Researcher: What does the starting design look like? The target is an exonuclease domain-containing protein from Tumebacillus: MTYVIFDLEWVATFAKGQVPEIISIGAVKLDRDLNECGQFASFVRPKRARMLNKRTVRMTKIRPEDVRTSEDFAKVWKKFLQWIGDEEYFLLTWGPTDIRTLLANCKMHRVPLAWLRNYNDLQAEFGRLQELKNQTGLMEALEALQLKPIGAHHSAVDDARNTAQIFKSLYNKLQLVRNNHAGLLKAFAPKQPRRPSRTLSTQSRTRRGKHEERVERAGRKP

The binder is a nanobody: QVQLQESGGGLVQPGGSLRLSCAASGLTISFYAMGWFRQAPGKEREFVAMIIWSTGDTDYADSVKGRFTISRDNGKNTVYLQMDSLKPEDTAVYYCAAGPSVGSGYTRPRFYTSWGQGTQVTVSS

Predicted structure:
């Protein structure tokens, strides 16, 4: 049994039907004794985004040249799965946006989902254990647990390392779920090509949800 | 915790040689890539060399290729940088680093998650 804690960075989206394309994957792997036994980090070349916008560069510190020469999502994800190996594993993130974005990118790139098995959102578990109503950011959760942040914020591998600190701190209290892929697909899989929720004929036509969804689409939530 | 300790820096004449060492503790080094970076005064930290511990695969910056050799000691959790044919332009603080053994971007300092404190190399006549 291994634990694979990962974090994603993606391009901000502002258009209807546009998938927030992953441009970075960072991960740490823990063994059954919670000792770190590997790290993964890769840039990902986006399929449809020709250039990174200035907001994406500012937030992530990832530059167009970093991604332009990189492999596409399907090839990077295959290498990620090969790096995980054959041992049974949990996949863990901080927040639901990473799994939602991941499934959208898998659909866009026609990546099979056989790897989707034992996924858990540590932000949700943190909220349950702290009896909180609202989502807690990664840095706020570290502070609440009196854990010192590691490395550079906005680095996918360093954010994964910080998520792993919280995982270890809470390990004996976590209720990790297995074989939950069907429920995850129901909850987080991309629907038909996204349309604005505004309509011309029954409601005033508006670019519905762009403001709130732009926050989630524009970047990862720590 | 993870600690990387460089040694072997010093003053050397142009054309001379030095061997840098980086001893690692607090990690199972075979799971990582090890890199050497350098930083001259007023410049950004730049890639010198890397080795993937498990495979022995290496890569070098063009400016040092053929003159520098990165190697590992399988028994000692130690990485070496043999520096031959040294030039004044090689003068810098040299840093050892550890990071992901799989992925892309290893010529960027941000790829590496653990760093040593550096050792000074000075090449002057």
């Amino acid at each position: 049994m291994t634990y694979v804690i990962f974090d994603l960075e993606w391009v901000a989206t502002f258009a209807k039907g546009q998938v927030p394309e992953i441009i970075s994957i960072g991960a740490v792997k823990l063994d059954r004794d919670l000792n770190e036994c590997g790290q993964f980090a890769s840039f990902v070349r986006p399929k449809r985004a020709r250039m990174l916008n200035k907001r994406t560069v500012r937030m992530t510190k990832i530059r167009p040249e970093d991604v332009r020469t990189s492999e596409d999502f399907a090839k990077v994800w295959k290498k990620f799965l090969q790096w995980i190996g054959d041992e049974e594993y949990f996949l863990l993130t901080w927040g639901p946006t990473d799994i939602r974005t991941l499934l959208a990118n898998c659909k866009m790139h026609r990546v099979p989902l056989a790897w989707l098995r034992n996924y858990n959102d540590l932000q949700a578990e943190f909220g349950r254990l702290q009896e909180l109503k609202n989502q807690t950011g990664l840095m706020e959760a570290l502070e609440a647990l009196q854990l010192k942040p590691i490395g550079a914020h906005h680095s996918a591998v360093d954010d994964a390392r910080n998520t792993a600190q919280i995982f270890k701190s809470l390990y004996n209290k976590l209720q990790l779920v297995r074989n939950n892929h069907a429920g995850l697909l129901k909850a987080f899989a991309p629907k038909q090509p996204r349309r604005p929720s505004r309509t011309l004929s029954t409601q005033s036509r508006t670019r519905r949800g762009k403001h709130e969804e732009r926050v989630e689409r524009a970047g990862r939530k720590p | 915790q993870v600690q990387l300790q460089e040694s072997g820096g010093g003053l050397v004449q142009p054309g001379g040689s030095l061997r840098l060492s980086c001893a690692a503790s607090g990690l199972t080094i075979s799971f990582y890539a090890m890199g050497w970076f350098r930083q001259a005064p007023g410049k950004e930290r730049e890639f010198v060399a890397m080795i993937i511990w498990s495979t022995g695969d290496t890569d070098y910056a063009d400016s040092v290729k053929g003159r520098f050799t990165i190697s590992r000691d399988n028994g000692k959790n130690t990485v070496y940088l043999q520096m031959d044919s040294l030039k004044p332009e090689d003068t810098a603080v040299y840093y050892c680093a550890a990071g992901p053994s799989v992925g892309s971007g290893y010529t960027r300092p941000r790829f590496y998650t653990s760093w040593g404190q550096g050792t000074q190399v000075t090449v002057s006549s």

Modeller: The structures here are computed, so every effect on binding is a prediction too. Numbering runs sequentially along each chain, not by an antibody scheme. The binder's CDR3 loop lies along the target strand from Cys37 to Phe43 and reaches neighbouring helices, while CDR1 sits by target Glu36 and Cys37.

Researcher: I only have budget for variants that improve binding. Binder Ser104 hydrogen-bonds to target Ala41, Ser42 and Phe43. Does S104G qualify?

Modeller: It doesn't; predicted binding goes down. Glycine only grazes target Ser42 and Phe43, and binder Val102 loses its backbone bond to target Ala41. A more flexible loop probably holds the strand less well.

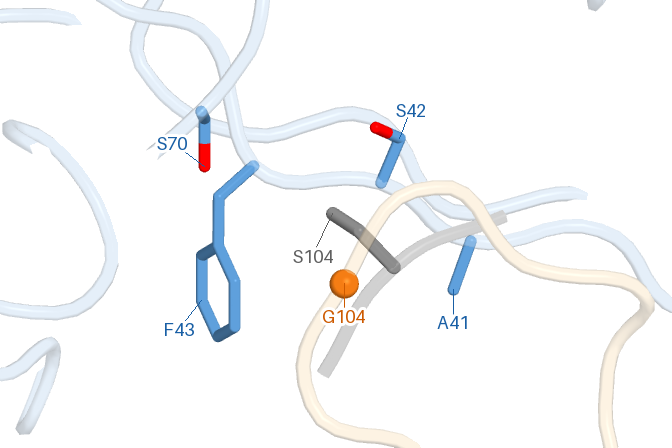
S104G near target Ala41, Ser42 and Phe43, with old side chains gray, new ones orange and target residues blue. Dashes in these pictures mark polar contacts in a single prediction; a bond that most other predictions lack is treated as absent in the text.

Researcher: Binder Phe31 rests on target Cys37, and binder Gly103 skims the strand. Would F31N with G103D bind better or worse than the current lead?

Modeller: Worse, in the model. Asn31 bonds to the target backbone, and Asp103 forms a salt bridge with target Lys79 but sits near negatively charged Glu71. Binder Val102 loses its hold. Repulsion may contribute, though neither replacement is isolated.

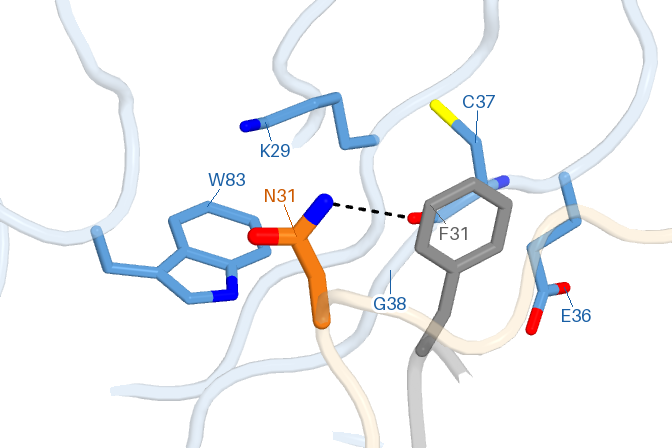
F31N near target Glu36, Cys37, Gly38 and Trp83.

Researcher: Binder Gly99 brushes target Gln39, while binder Val102 lies against target Phe40 and Trp83. Can G99S with V102L out-bind the current lead?

Modeller: No, it is predicted to fall far short. No reliable bound arrangement emerges. Both residues grow, so crowding is plausible, but there are no contacts to confirm it.

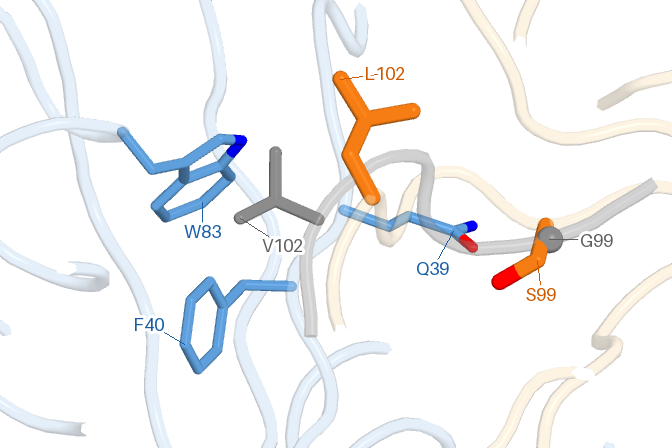
V102L and G99S laid onto the earlier pose, by target Gln39, Phe40 and Trp83.

Researcher: Binder Arg108 pairs with target Asp66, Arg110 bonds to the backbone of target Thr60 and Lys61, and Phe111 covers target Ala41. Do R108I, R110K and F111Y together cost us anything?

Modeller: Yes, a great deal of predicted binding. The model cannot place this mutant with confidence, and no single replacement can be blamed.

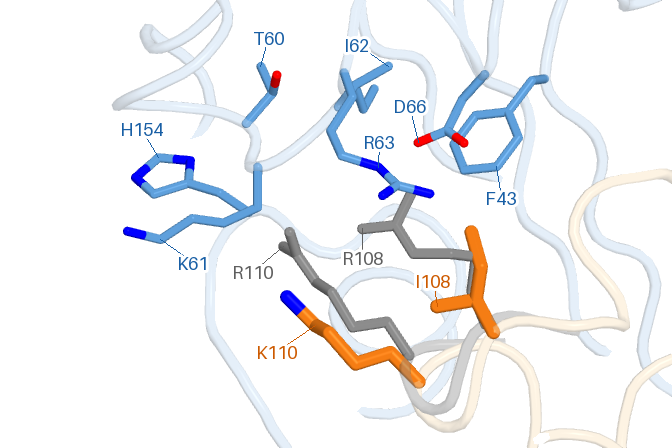
R110K and R108I near target Thr60, Lys61, Arg63 and Asp66.

Researcher: Binder Arg108 has that salt bridge, but also lies near target Arg63. Does R108H alone earn a place in my budget?

Modeller: It does; predicted binding goes up, making this the current lead. His108 settles against target Phe43, and binder Arg110 gains a salt bridge with target Glu9. A compact, mostly neutral ring may fit better beside a positive residue.

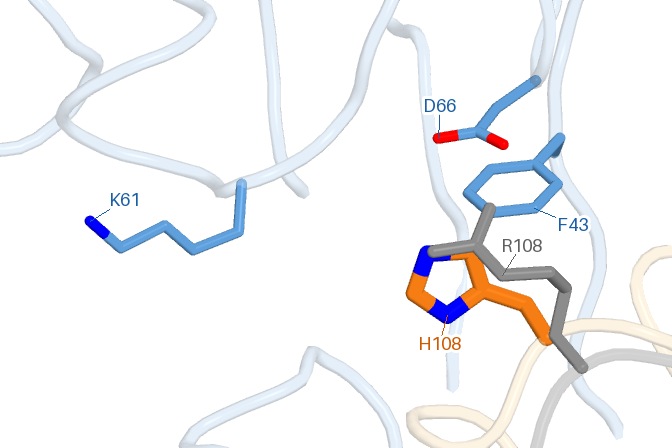
R108H near target Phe43, Lys61 and Asp66.

Researcher: Binder Gly99 has only its light touch on target Gln39. Would G99Q bind better or worse?

Modeller: Far worse, by prediction, with no dependable pose. This position probably lacks room for a side chain, or needs a backbone shape that favors glycine.

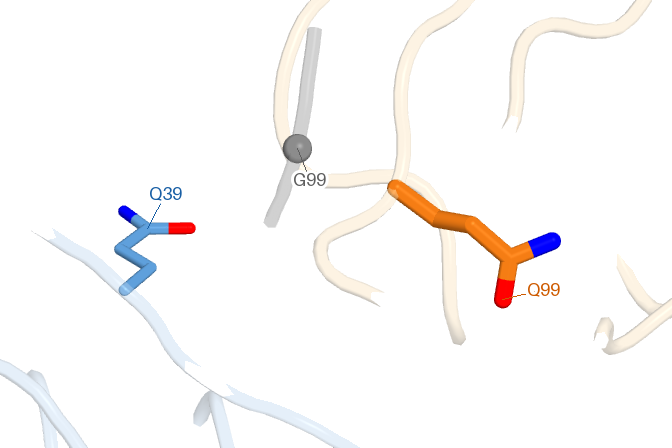
G99Q beside target Gln39.

Researcher: Binder Ala98 makes no lasting target contact, while Thr113 touches target Gln39, Val157 and Arg161. Can A98V with T113S out-bind the current lead?

Modeller: Yes, the model says it can, and both carry forward. Val98 stays off the target, Ser113 keeps just a hydrogen bond to target Arg161, and binder Tyr32 now leans on target Glu36. Those contacts don't explain the gain.

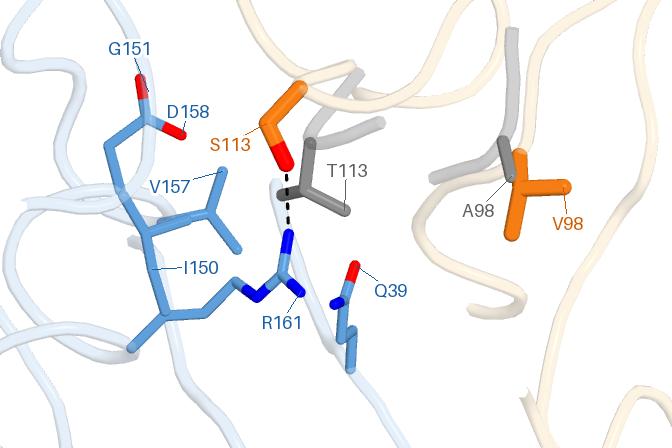
T113S and A98V with target Gln39, Val157 and Arg161.

Researcher: Binder Phe111 now nestles against target Ala41, Phe43 and Val157. Does F111Q cost us anything?

Modeller: Yes, the predicted loss is large. Of those partners, glutamine keeps only Phe43, and binder Arg110 loses its bridge to target Glu9. A polar amide is probably a poor cover for this hydrophobic patch.

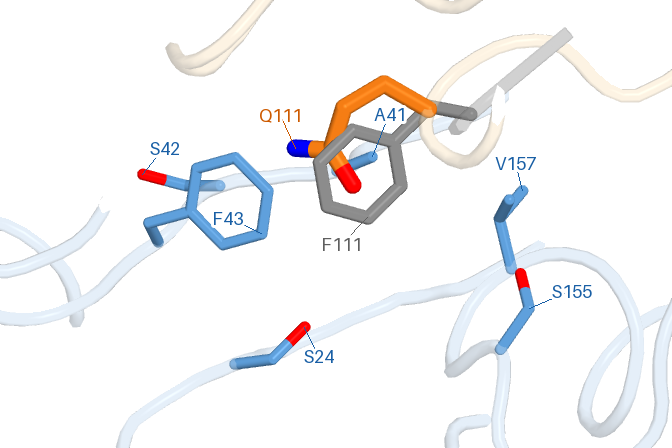
F111Q near target Ala41, Phe43 and Val157.

Researcher: Binder Tyr32 bonds to target Glu36, Arg110 pairs with target Glu9, and Ser113 bonds to target Arg161. Do Y32R, R110H and S113N together qualify as an improvement?

Modeller: They don't; modelled binding drops sharply. Asn113 bonds to target Asp158 and Arg161, but His110 lacks the salt bridge and Arg32 brings positive charge near target Arg161. Either charge change could contribute.

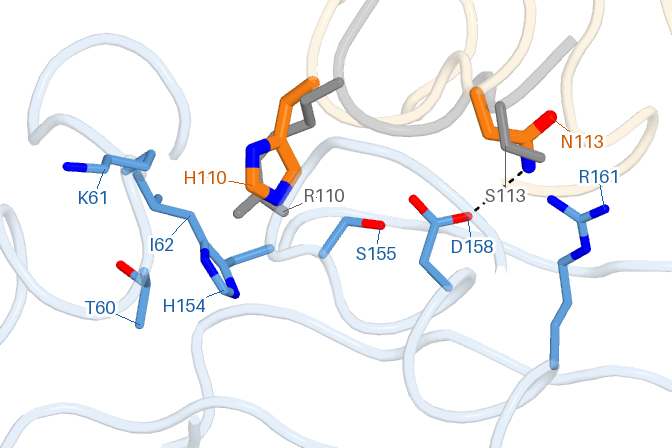
R110H and S113N near target Lys61, Asp158 and Arg161.

Researcher: Binder Phe31 still rests on target Cys37, Gly99 by target Gln39, and Val102 on target Phe40 and Trp83. Would F31L, G99S and V102I together bind better or worse?

Modeller: Far worse is the prediction, and the placement is uncertain. Every mutant replacing Gly99 has fared this way, which casts suspicion on the serine without clearing the others.

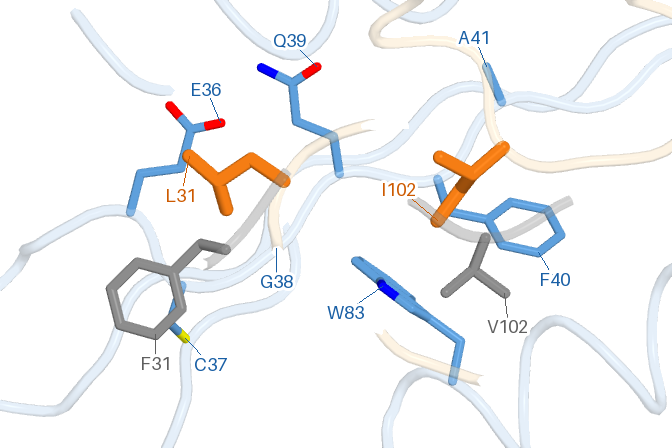
V102I and F31L near target Cys37, Phe40 and Trp83.

Researcher: Take binder Phe31 and Val102 with those same contacts, plus Tyr32 on target Glu36 and Gln39. Can F31N, Y32H and V102P out-bind the current lead?

Modeller: Yes, they are predicted to, and this becomes the current lead. The pose shifts. Asn31 hydrogen-bonds to target Glu36, Gly38 and Gln39, while His32 and Pro102 make little contact. Binder Ser101 and Gly103 now pair with target Ala41, backbone to backbone, in place of Ser104. This realignment may explain the gain, but the credit belongs to the set.

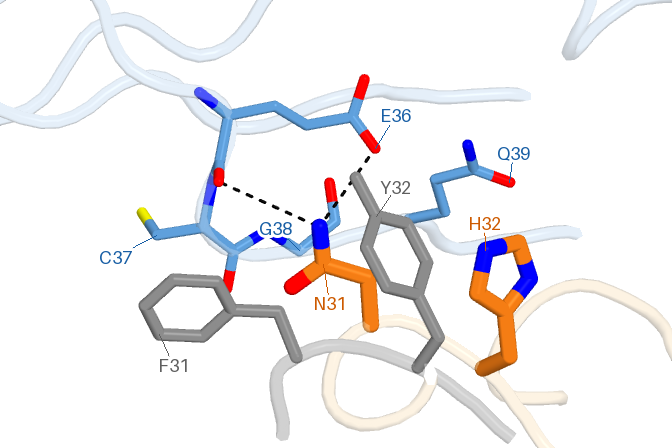
F31N and Y32H along target Glu36 to Gln39.

Researcher: Binder Gly105 sits lightly by target Phe43 and Ser70. Does G105E cost us anything?

Modeller: Yes, predicted binding weakens. Glutamate finds no charged partner and only skims target Phe43, while binder Asn31 loses its bonds to target Glu36 and Gly38. The added charge may disturb how the binder seats.

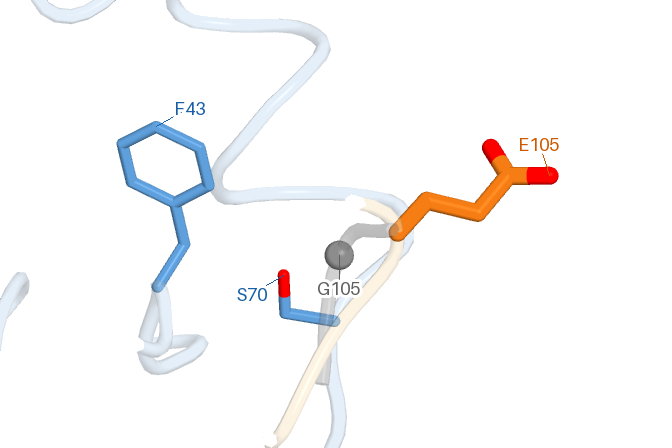
G105E near target Phe43 and Ser70.

Researcher: Binder Ser101 pairs with the backbone of target Gln39 and Ala41, and His108 now contacts target Glu65, Asp66 and Thr69. Does S101P with H108Y make the budget?

Modeller: It doesn't; predicted binding falls steeply, with no trustworthy pose. Proline lacks the backbone NH used in strand pairing, a plausible cause, though the bulkier tyrosine could also matter.

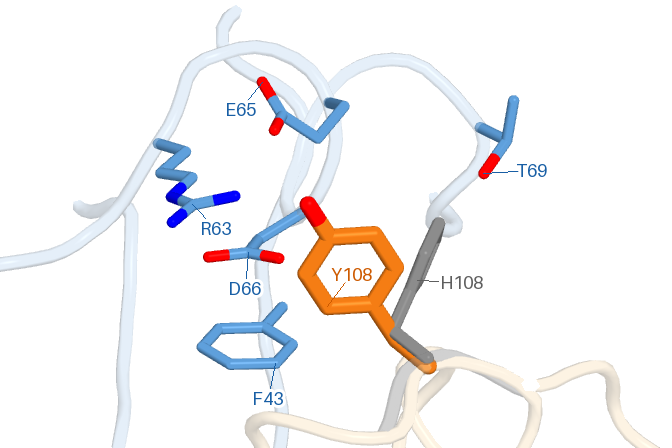
H108Y laid onto the earlier pose, near target Glu65, Asp66 and Thr69.

Researcher: Binder Pro102 grazes target Phe40 and Ala41, and Gly103 bonds through its backbone to target Ala41 and Lys79. Would P102G with G103E bind better or worse?

Modeller: Far worse, as modelled. The pose moves, and Gly102 still makes little contact. Glu103 bridges to target Lys79 but sits near Glu71 and loses the Ala41 pairing, echoing the charge conflict of Asp103. Losing proline's stiffness may also hurt.

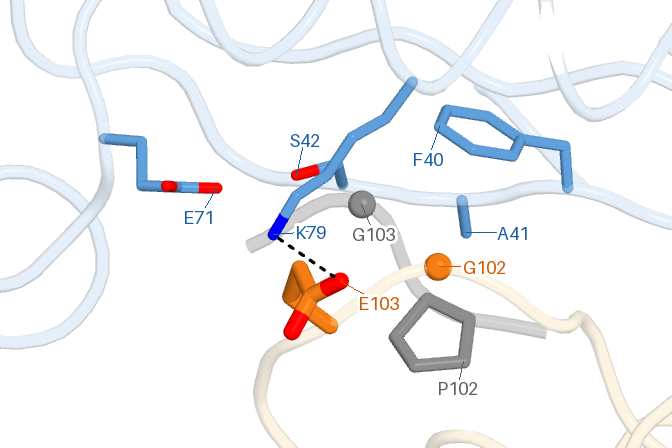
G103E and P102G near target Ala41, Glu71 and Lys79.

Researcher: Which design comes out best?

Modeller: The one carrying F31N, Y32H, A98V, V102P, R108H and T113S. It is predicted to bind far better than the start, with a confidently modelled interface: QVQLQESGGGLVQPGGSLRLSCAASGLTISNHAMGWFRQAPGKEREFVAMIIWSTGDTDYADSVKGRFTISRDNGKNTVYLQMDSLKPEDTAVYYCAVGPSPGSGYTHPRFYSSWGQGTQVTVSS

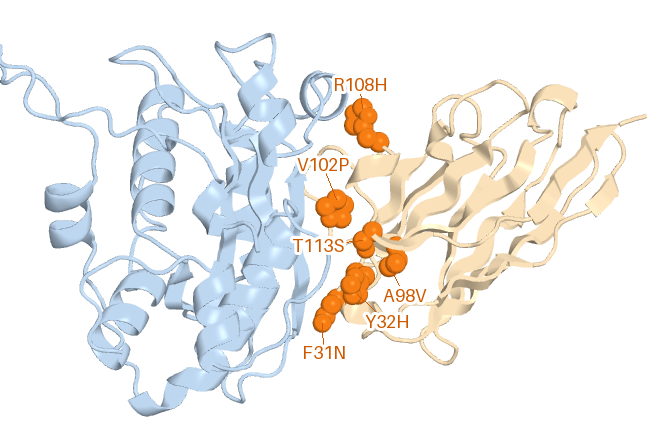
The final complex, target pale blue and binder pale orange, with changed side chains as orange spheres.

Researcher: So what does this target want?

Modeller: The predictions favor backbone pairing along its Gln39 to Phe43 strand, through binder Asn31, Ser101, Gly103 and Ser104, with the asparagine's amide adding bonds around target Glu36. They favor nonpolar cover from binder Pro100 and Phe111 around target Ala41, a compact histidine at binder position 108, and binder Arg110, which ends up paired with target Asp66. They disfavor replacing binder Gly99, glycine at 104, glutamate at 105 and glutamine at 111. Acids at 103 and proline at 101 also look unfavorable, though they appear only alongside other replacements.